# A nanobody against a DUF424 family protein

The target, a DUF424 family protein from a Candidatus Woesearchaeota archaeon: MNFIVAQKQGPHGIILIVTDKDLIGHLFSEGNKQLDLTKEFYHGEEKNKEQVKSILGQAQHLHVTGKHAVALGIEQNLIDPKRILWVQQVPHAEVVME

The starting nanobody: QVQLQESGGGLVQAGGSLRLSCAASGNTSSINAMGWYRQAPGKERELVAGIKSGGSTKYADSVKGRFTISRDNAKNTVYLQMNSLKPEDTAVYYCAVNLSRFWSFDIGFGYWGQGTQVTVSS

The target site combines an exposed strand edge around Q34, a helix bearing F41 and Y42, and strand residues including L85, E94 and V96. The binder meets it mainly through CDR3, helped by framework residues V2 and W112. Numbering is sequential along each chain, with no antibody scheme.

All structures and binding outcomes here are computed, and none has been measured. Each trial mutates CDR3 of the working design, the best so far, and is compared with it.

## Trial 1

Does R101Y/W103D/G110H favour binding or disfavour it?

Prediction: It strongly favours it, and this becomes the working design.

Like the arginine, binder Y101 makes a backbone hydrogen bond to target E94 and touches V96, but it also rests against H61 and E94. Binder H110 keeps the backbone pairing with target Q34 and adds a side chain against L85. Position 103 has no lasting contact either way. Elsewhere, binder I107 gains a backbone bond to target Y42 and binder Y111 reaches L85, while contacts at binder 102, 108 and 109 lapse. This trial alone cannot divide the credit.

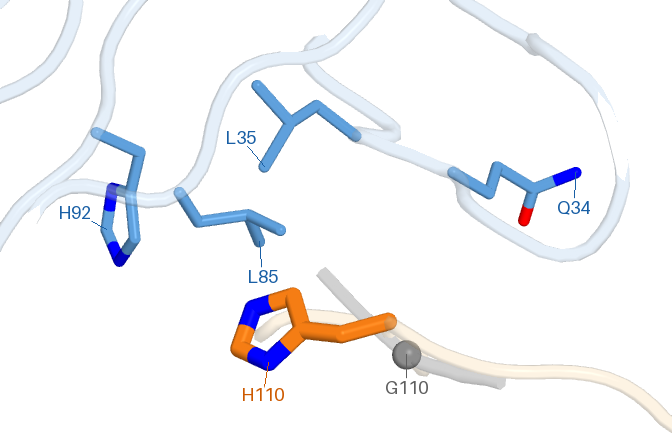
G110H near target Q34, L35, L85 and H92, with the old residue gray, the new one orange and target residues blue. In every panel, a dashed line is a polar contact in that particular model; the description keeps to bonds found in a majority of the models.

## Trial 2

Might Y101G make this a weaker binder?

Prediction: Yes, weaker, so Y101 stays.

The tyrosine lies against target H61, E94 and V96, whereas glycine only grazes E94 and lacks the backbone bond. The ring probably both covers this surface and steadies the loop.

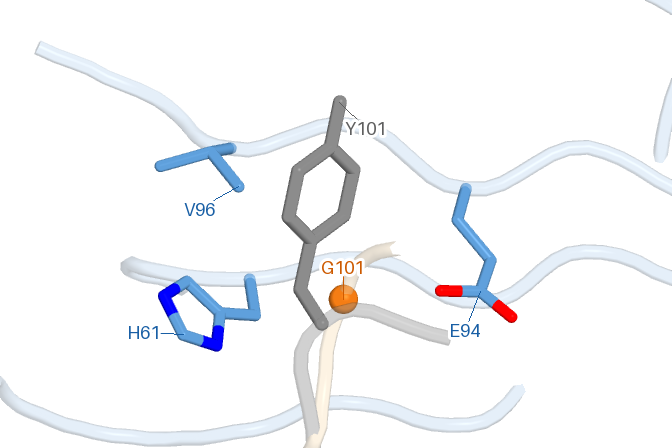
Y101G beside target H61, E94 and V96.

## Trial 3

Consider H110G. Does it raise, lower or preserve binding?

Prediction: It lowers it sharply, and H110 is kept.

The backbone pairing with target Q34 survives, but binder 110 and Y111 both leave L85. Binder F102 picks up target H61 and H63, and the bond to target Y42 shifts from binder I107 to G108. This reversal isolates the histidine, suggesting that it matters greatly, perhaps by organising the contacts around L85.

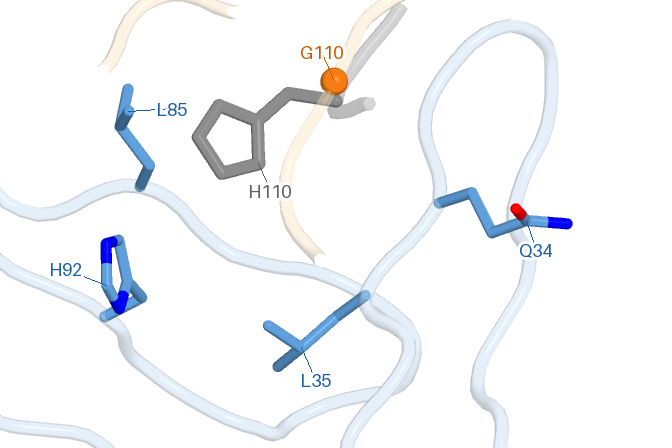
H110G beside target Q34, L35, L85 and H92.

## Trial 4

How would S100R change engagement with the target?

Prediction: It weakens engagement greatly, so S100 remains.

The small serine hydrogen-bonds to target E94. Arginine instead presses against target R83, bringing two positive charges together, and binder Y101 loses its backbone bond to E94. Repulsion and the lost bonds probably both contribute.

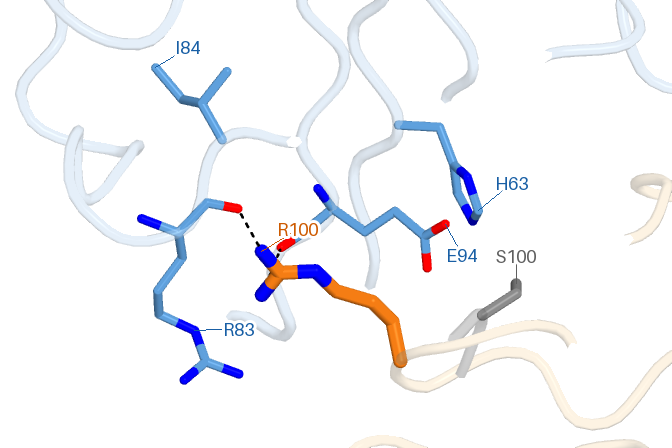
S100R among target H63, R83, I84 and E94.

## Trial 5

What does G108Y do to binding?

Prediction: It erodes binding severely and is dropped.

Binder G108 only brushes target K39, yet with tyrosine the complex cannot be modelled reliably. The loop may need glycine's backbone freedom, or there may be no room for a ring.

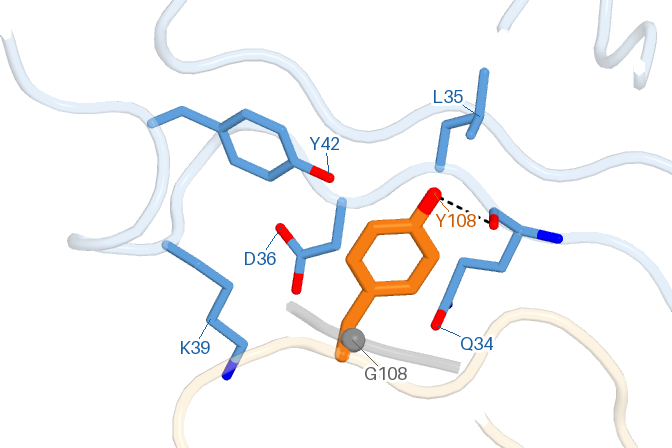
G108Y near target Q34, L35, D36, K39 and Y42.

## Trial 6

Would we expect Y111V to bind less well than the working design?

Prediction: Yes, much weaker binding is expected, and Y111 stays.

The tyrosine spans target K33 and L85, while valine just skims N32. Binder I107 also loses its bond to target Y42. A short, branched side chain seems unable to bridge the two residues.

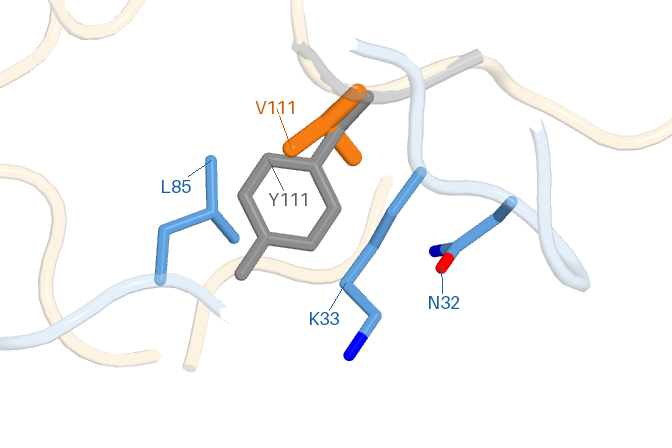
Y111V beside target N32, K33 and L85.

## Trial 7

Is S100A/Y101D/G108L favourable or unfavourable for binding?

Prediction: Highly unfavourable, so the working design stands.

No dependable binding arrangement emerges. Alanine removes the hydroxyl that bonds to target E94, aspartate replaces a ring with negative charge near that same glutamate, and leucine adds bulk at 108. Any of these could be responsible.

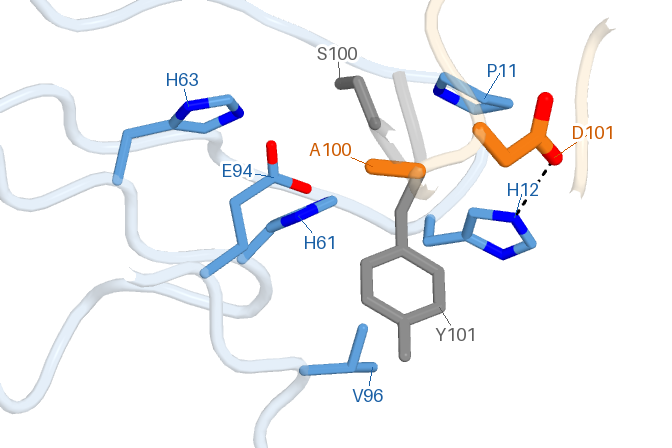
Y101D and S100A with target P11, H12, H61, H63, E94 and V96.

## Trial 8

Could you tell me whether Y101K/F102Q/F109S weakens the binder?

Prediction: It does, and the mutations are set aside.

Binder K101 retains target E94 and V96 but loses H61 and brings its charge near R83. Binder F102 touches target G10, I15 and F41; glutamine keeps the last two. Position 109 hardly meets target Q34 either way. Repulsion and lost aromatic surface are plausible causes, though neither is isolated.

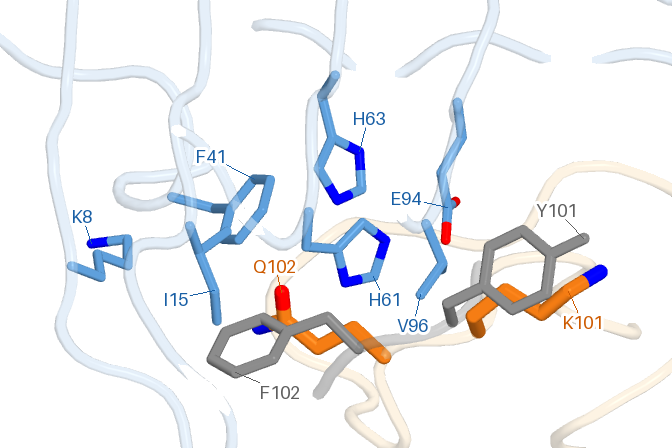
F102Q and Y101K with target K8, I15, F41, H61, H63, E94 and V96.

## Trial 9

Take I107L/H110Q/Y111W. Does binding rise, fall or hold?

Prediction: It falls steeply, and none of the three is kept.

Binder L107 still meets target F41 but loses the backbone bond to Y42. Binder Q110 preserves the contacts with target Q34 and L85, and binder W111 adds target N32 to K33 and L85. Such similar contacts do not readily explain so large a drop.

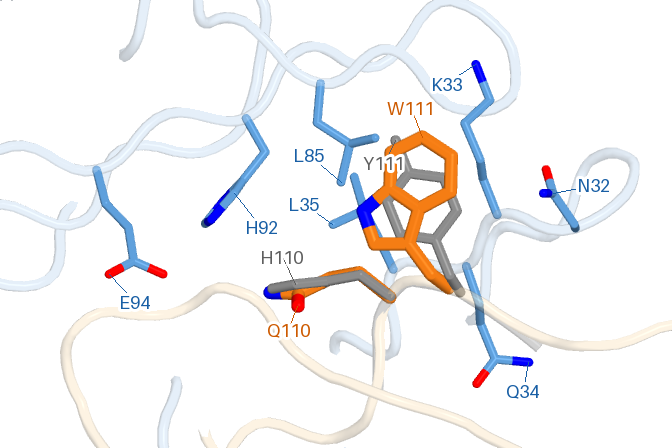
H110Q and Y111W with target N32, K33, Q34, L35, L85, H92 and E94.

## Trial 10

What happens to engagement with H110E?

Prediction: It weakens greatly, so histidine stays.

Glutamate also pairs with the backbone of target Q34 and touches L85, but binder Y111 slips off L85, as it does with glycine at 110. Histidine's ring may help seat its neighbour, and a carboxylate is a poor partner for leucine.

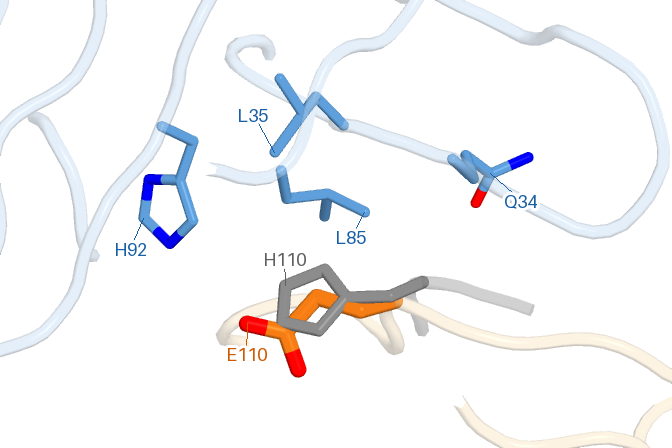
H110E beside target Q34, L35, L85 and H92.

## Trial 11

Briefly, how does I107N affect binding?

Prediction: It erodes binding and is not adopted.

Asparagine still touches target F41, but the bond to Y42 passes to binder G108. Binder F102 and F109 gain target H61 and L35 respectively, while binder H110 and Y111 leave L85 and Y101 no longer rests against E94. A nonpolar side chain against F41 probably seats the loop better.

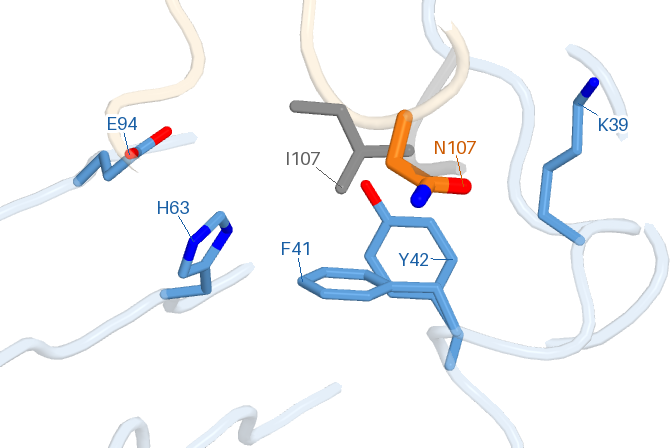
I107N among target K39, F41, Y42, H63 and E94.

## Trial 12

Should we anticipate poorer binding from F102N/D106W/H110Y?

Prediction: Yes, far poorer, so the working design is unchanged.

The binder's placement becomes uncertain. These mutations remove a ring from target I15 and F41, add bulk where binder D106 only skirts K39 and F41, and enlarge the ring beside L85. Their effects cannot be separated.

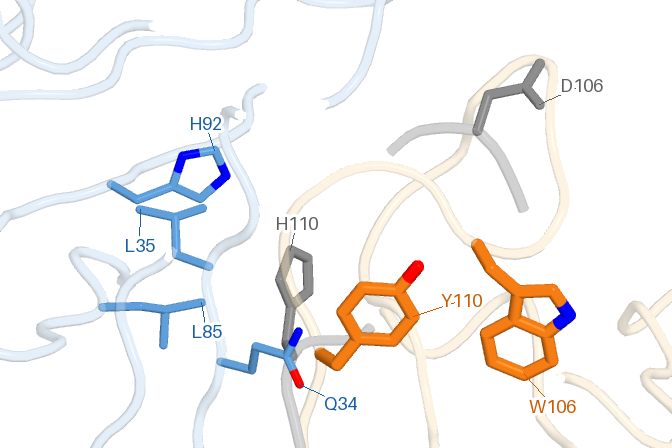
H110Y and D106W, with target Q34, L35, L85 and H92.

## Trial 13

Does I107S/G108K/Y111V help binding or hinder it?

Prediction: It hinders it greatly and is discarded.

Again the model offers no trustworthy complex. Y111V is already costly alone. Serine also removes nonpolar surface from target F41, and lysine may bring positive charge near target K39.

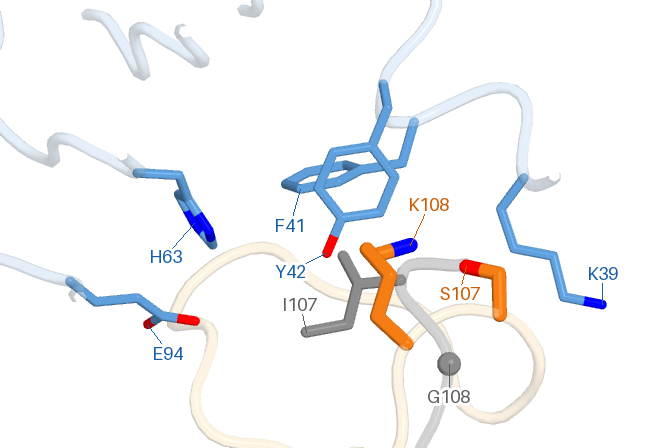
I107S and G108K with target K39, F41, Y42, H63 and E94.

## Trial 14

I wonder, does I107V make a weaker binder?

Prediction: A stronger one, in fact, and V107 joins the working design.

Valine keeps both the contact with target F41 and the backbone bond to Y42, so the contacts do not explain the gain. Like isoleucine, and unlike leucine or asparagine, it branches at the beta carbon. It may hold the same backbone shape with an easier fit.

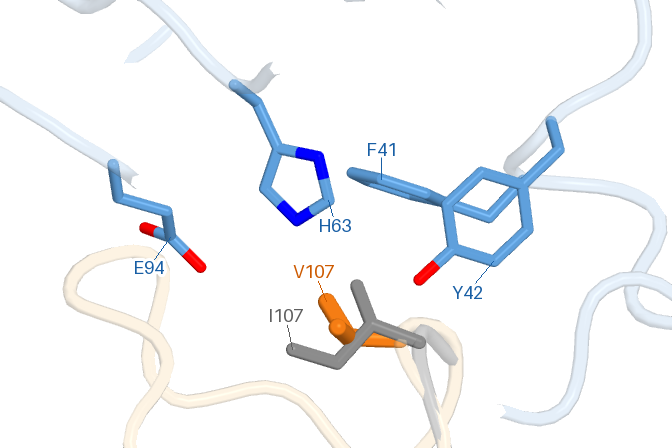
I107V beside target F41, Y42, H63 and E94.

## Trial 15

Now consider F109M. Is binding raised, lowered or preserved?

Prediction: It is raised, and M109 enters the working design.

Both residues make only glancing contact with target Q34, which leaves the gain unexplained. Flexible methionine might settle better within the binder's own loop.

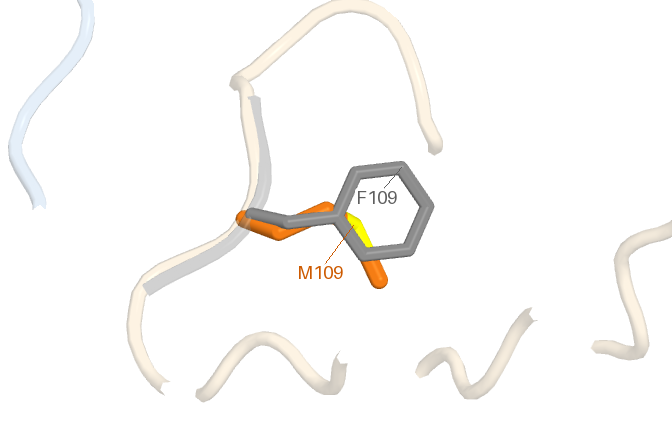
F109M, with no target residue close enough to be drawn.

## Trial 16

How would S100T/F105V/Y111L alter engagement?

Prediction: It weakens engagement considerably, and the mutations are dropped.

Binder T100 keeps the hydrogen bond to target E94, while position 105 loses its faint contact with target K39. Binder L111 touches target N32 and K33 but misses L85. That loss echoes Y111V, although the other mutations may contribute.

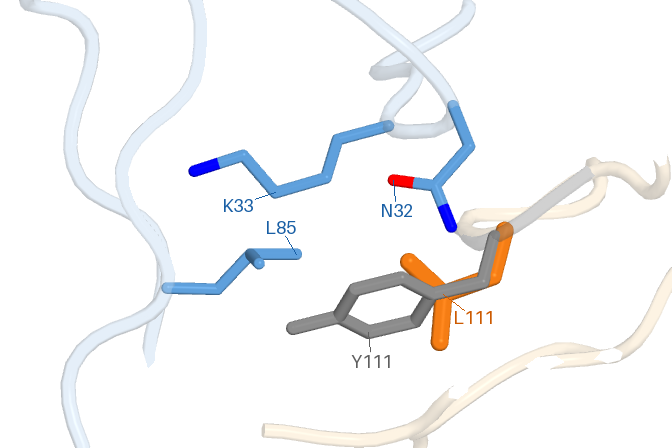
Y111L beside target N32, K33 and L85.

## Trial 17

In short, what does S100Q/Y101K/H110L do to binding?

Prediction: It erodes binding severely, so the working design stands.

Binder Q100 turns to target H63 and binder K101 lies against H61 and V96, leaving neither bonded to E94. Binder L110 retains target Q34 and L85, but binder V107 loses its bond to Y42. The missing hydrogen bonds are a likely, though unproven, cause.

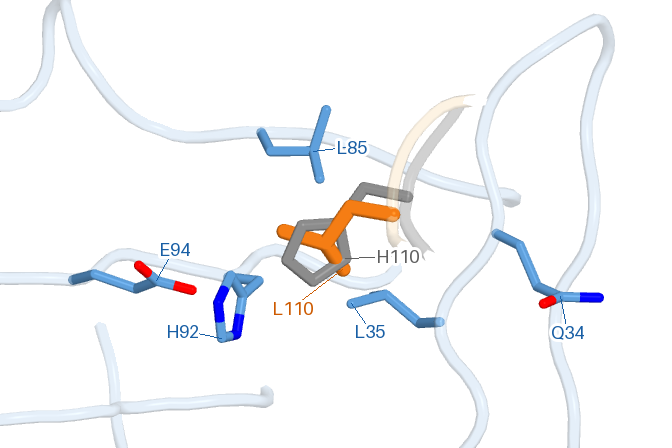
H110L with target Q34, L35, L85, H92 and E94.

## Trial 18

With V107 and M109 in place, would we expect H110G to bind less well?

Prediction: Yes, far less well, and H110 is retained.

Histidine pairs with target Q34 and covers L85; with glycine, no convincing complex is found. The later mutations apparently cannot make up for the missing ring.

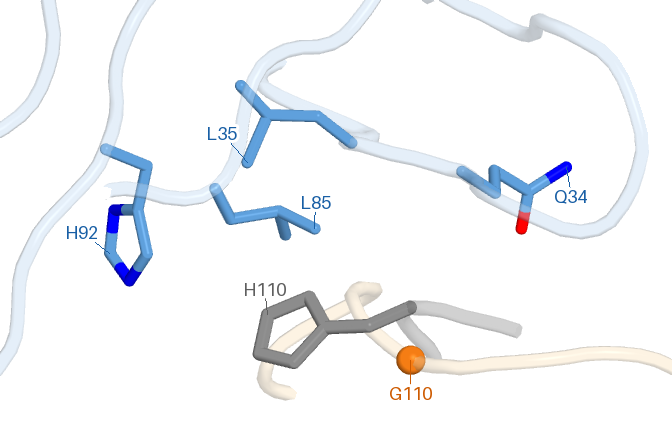
H110G beside target Q34, L35, L85 and H92.

## The final design

The best design overall is that of trial 15: QVQLQESGGGLVQAGGSLRLSCAASGNTSSINAMGWYRQAPGKERELVAGIKSGGSTKYADSVKGRFTISRDNAKNTVYLQMNSLKPEDTAVYYCAVNLSYFDSFDVGMHYWGQGTQVTVSS

It carries R101Y/W103D/I107V/F109M/G110H, has a confidently modelled interface and is predicted to bind far better than the starting nanobody.

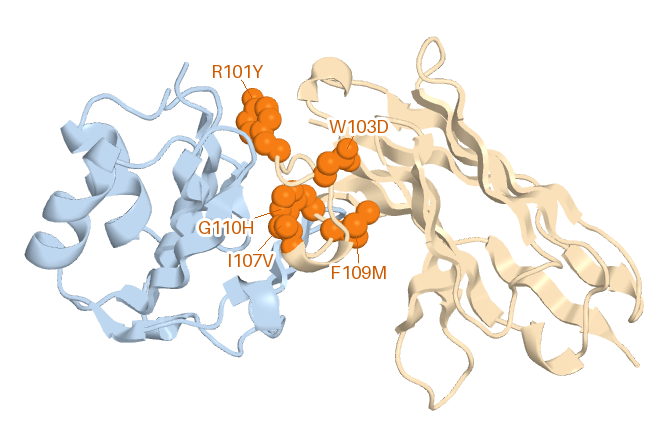
The final complex, with the target pale blue, the binder pale orange and side chains that differ from the start as orange spheres.

## What this target wants

The predictions favour a binder that pairs its backbone with target N32 and Q34, through V2, W112 and H110, and covers L85 with histidine at 110 and tyrosine at 111. At target E94, they favour a small hydrogen-bonding residue at binder 100 and tyrosine at 101, which also covers V96.

Target F41 appears to suit nonpolar partners: binder F102, which also meets target K8 and I15 but is never varied alone, and a compact valine at 107, whose backbone bonds to target Y42. Glycine at binder 108 and methionine at 109 are preferred despite scant contact, perhaps for the loop's shape.

The predictions argue against positive charge near target R83, bulk at binder 108, a polar residue at 107, glycine or glutamate at 110, and stripping the ring from 101 or 111.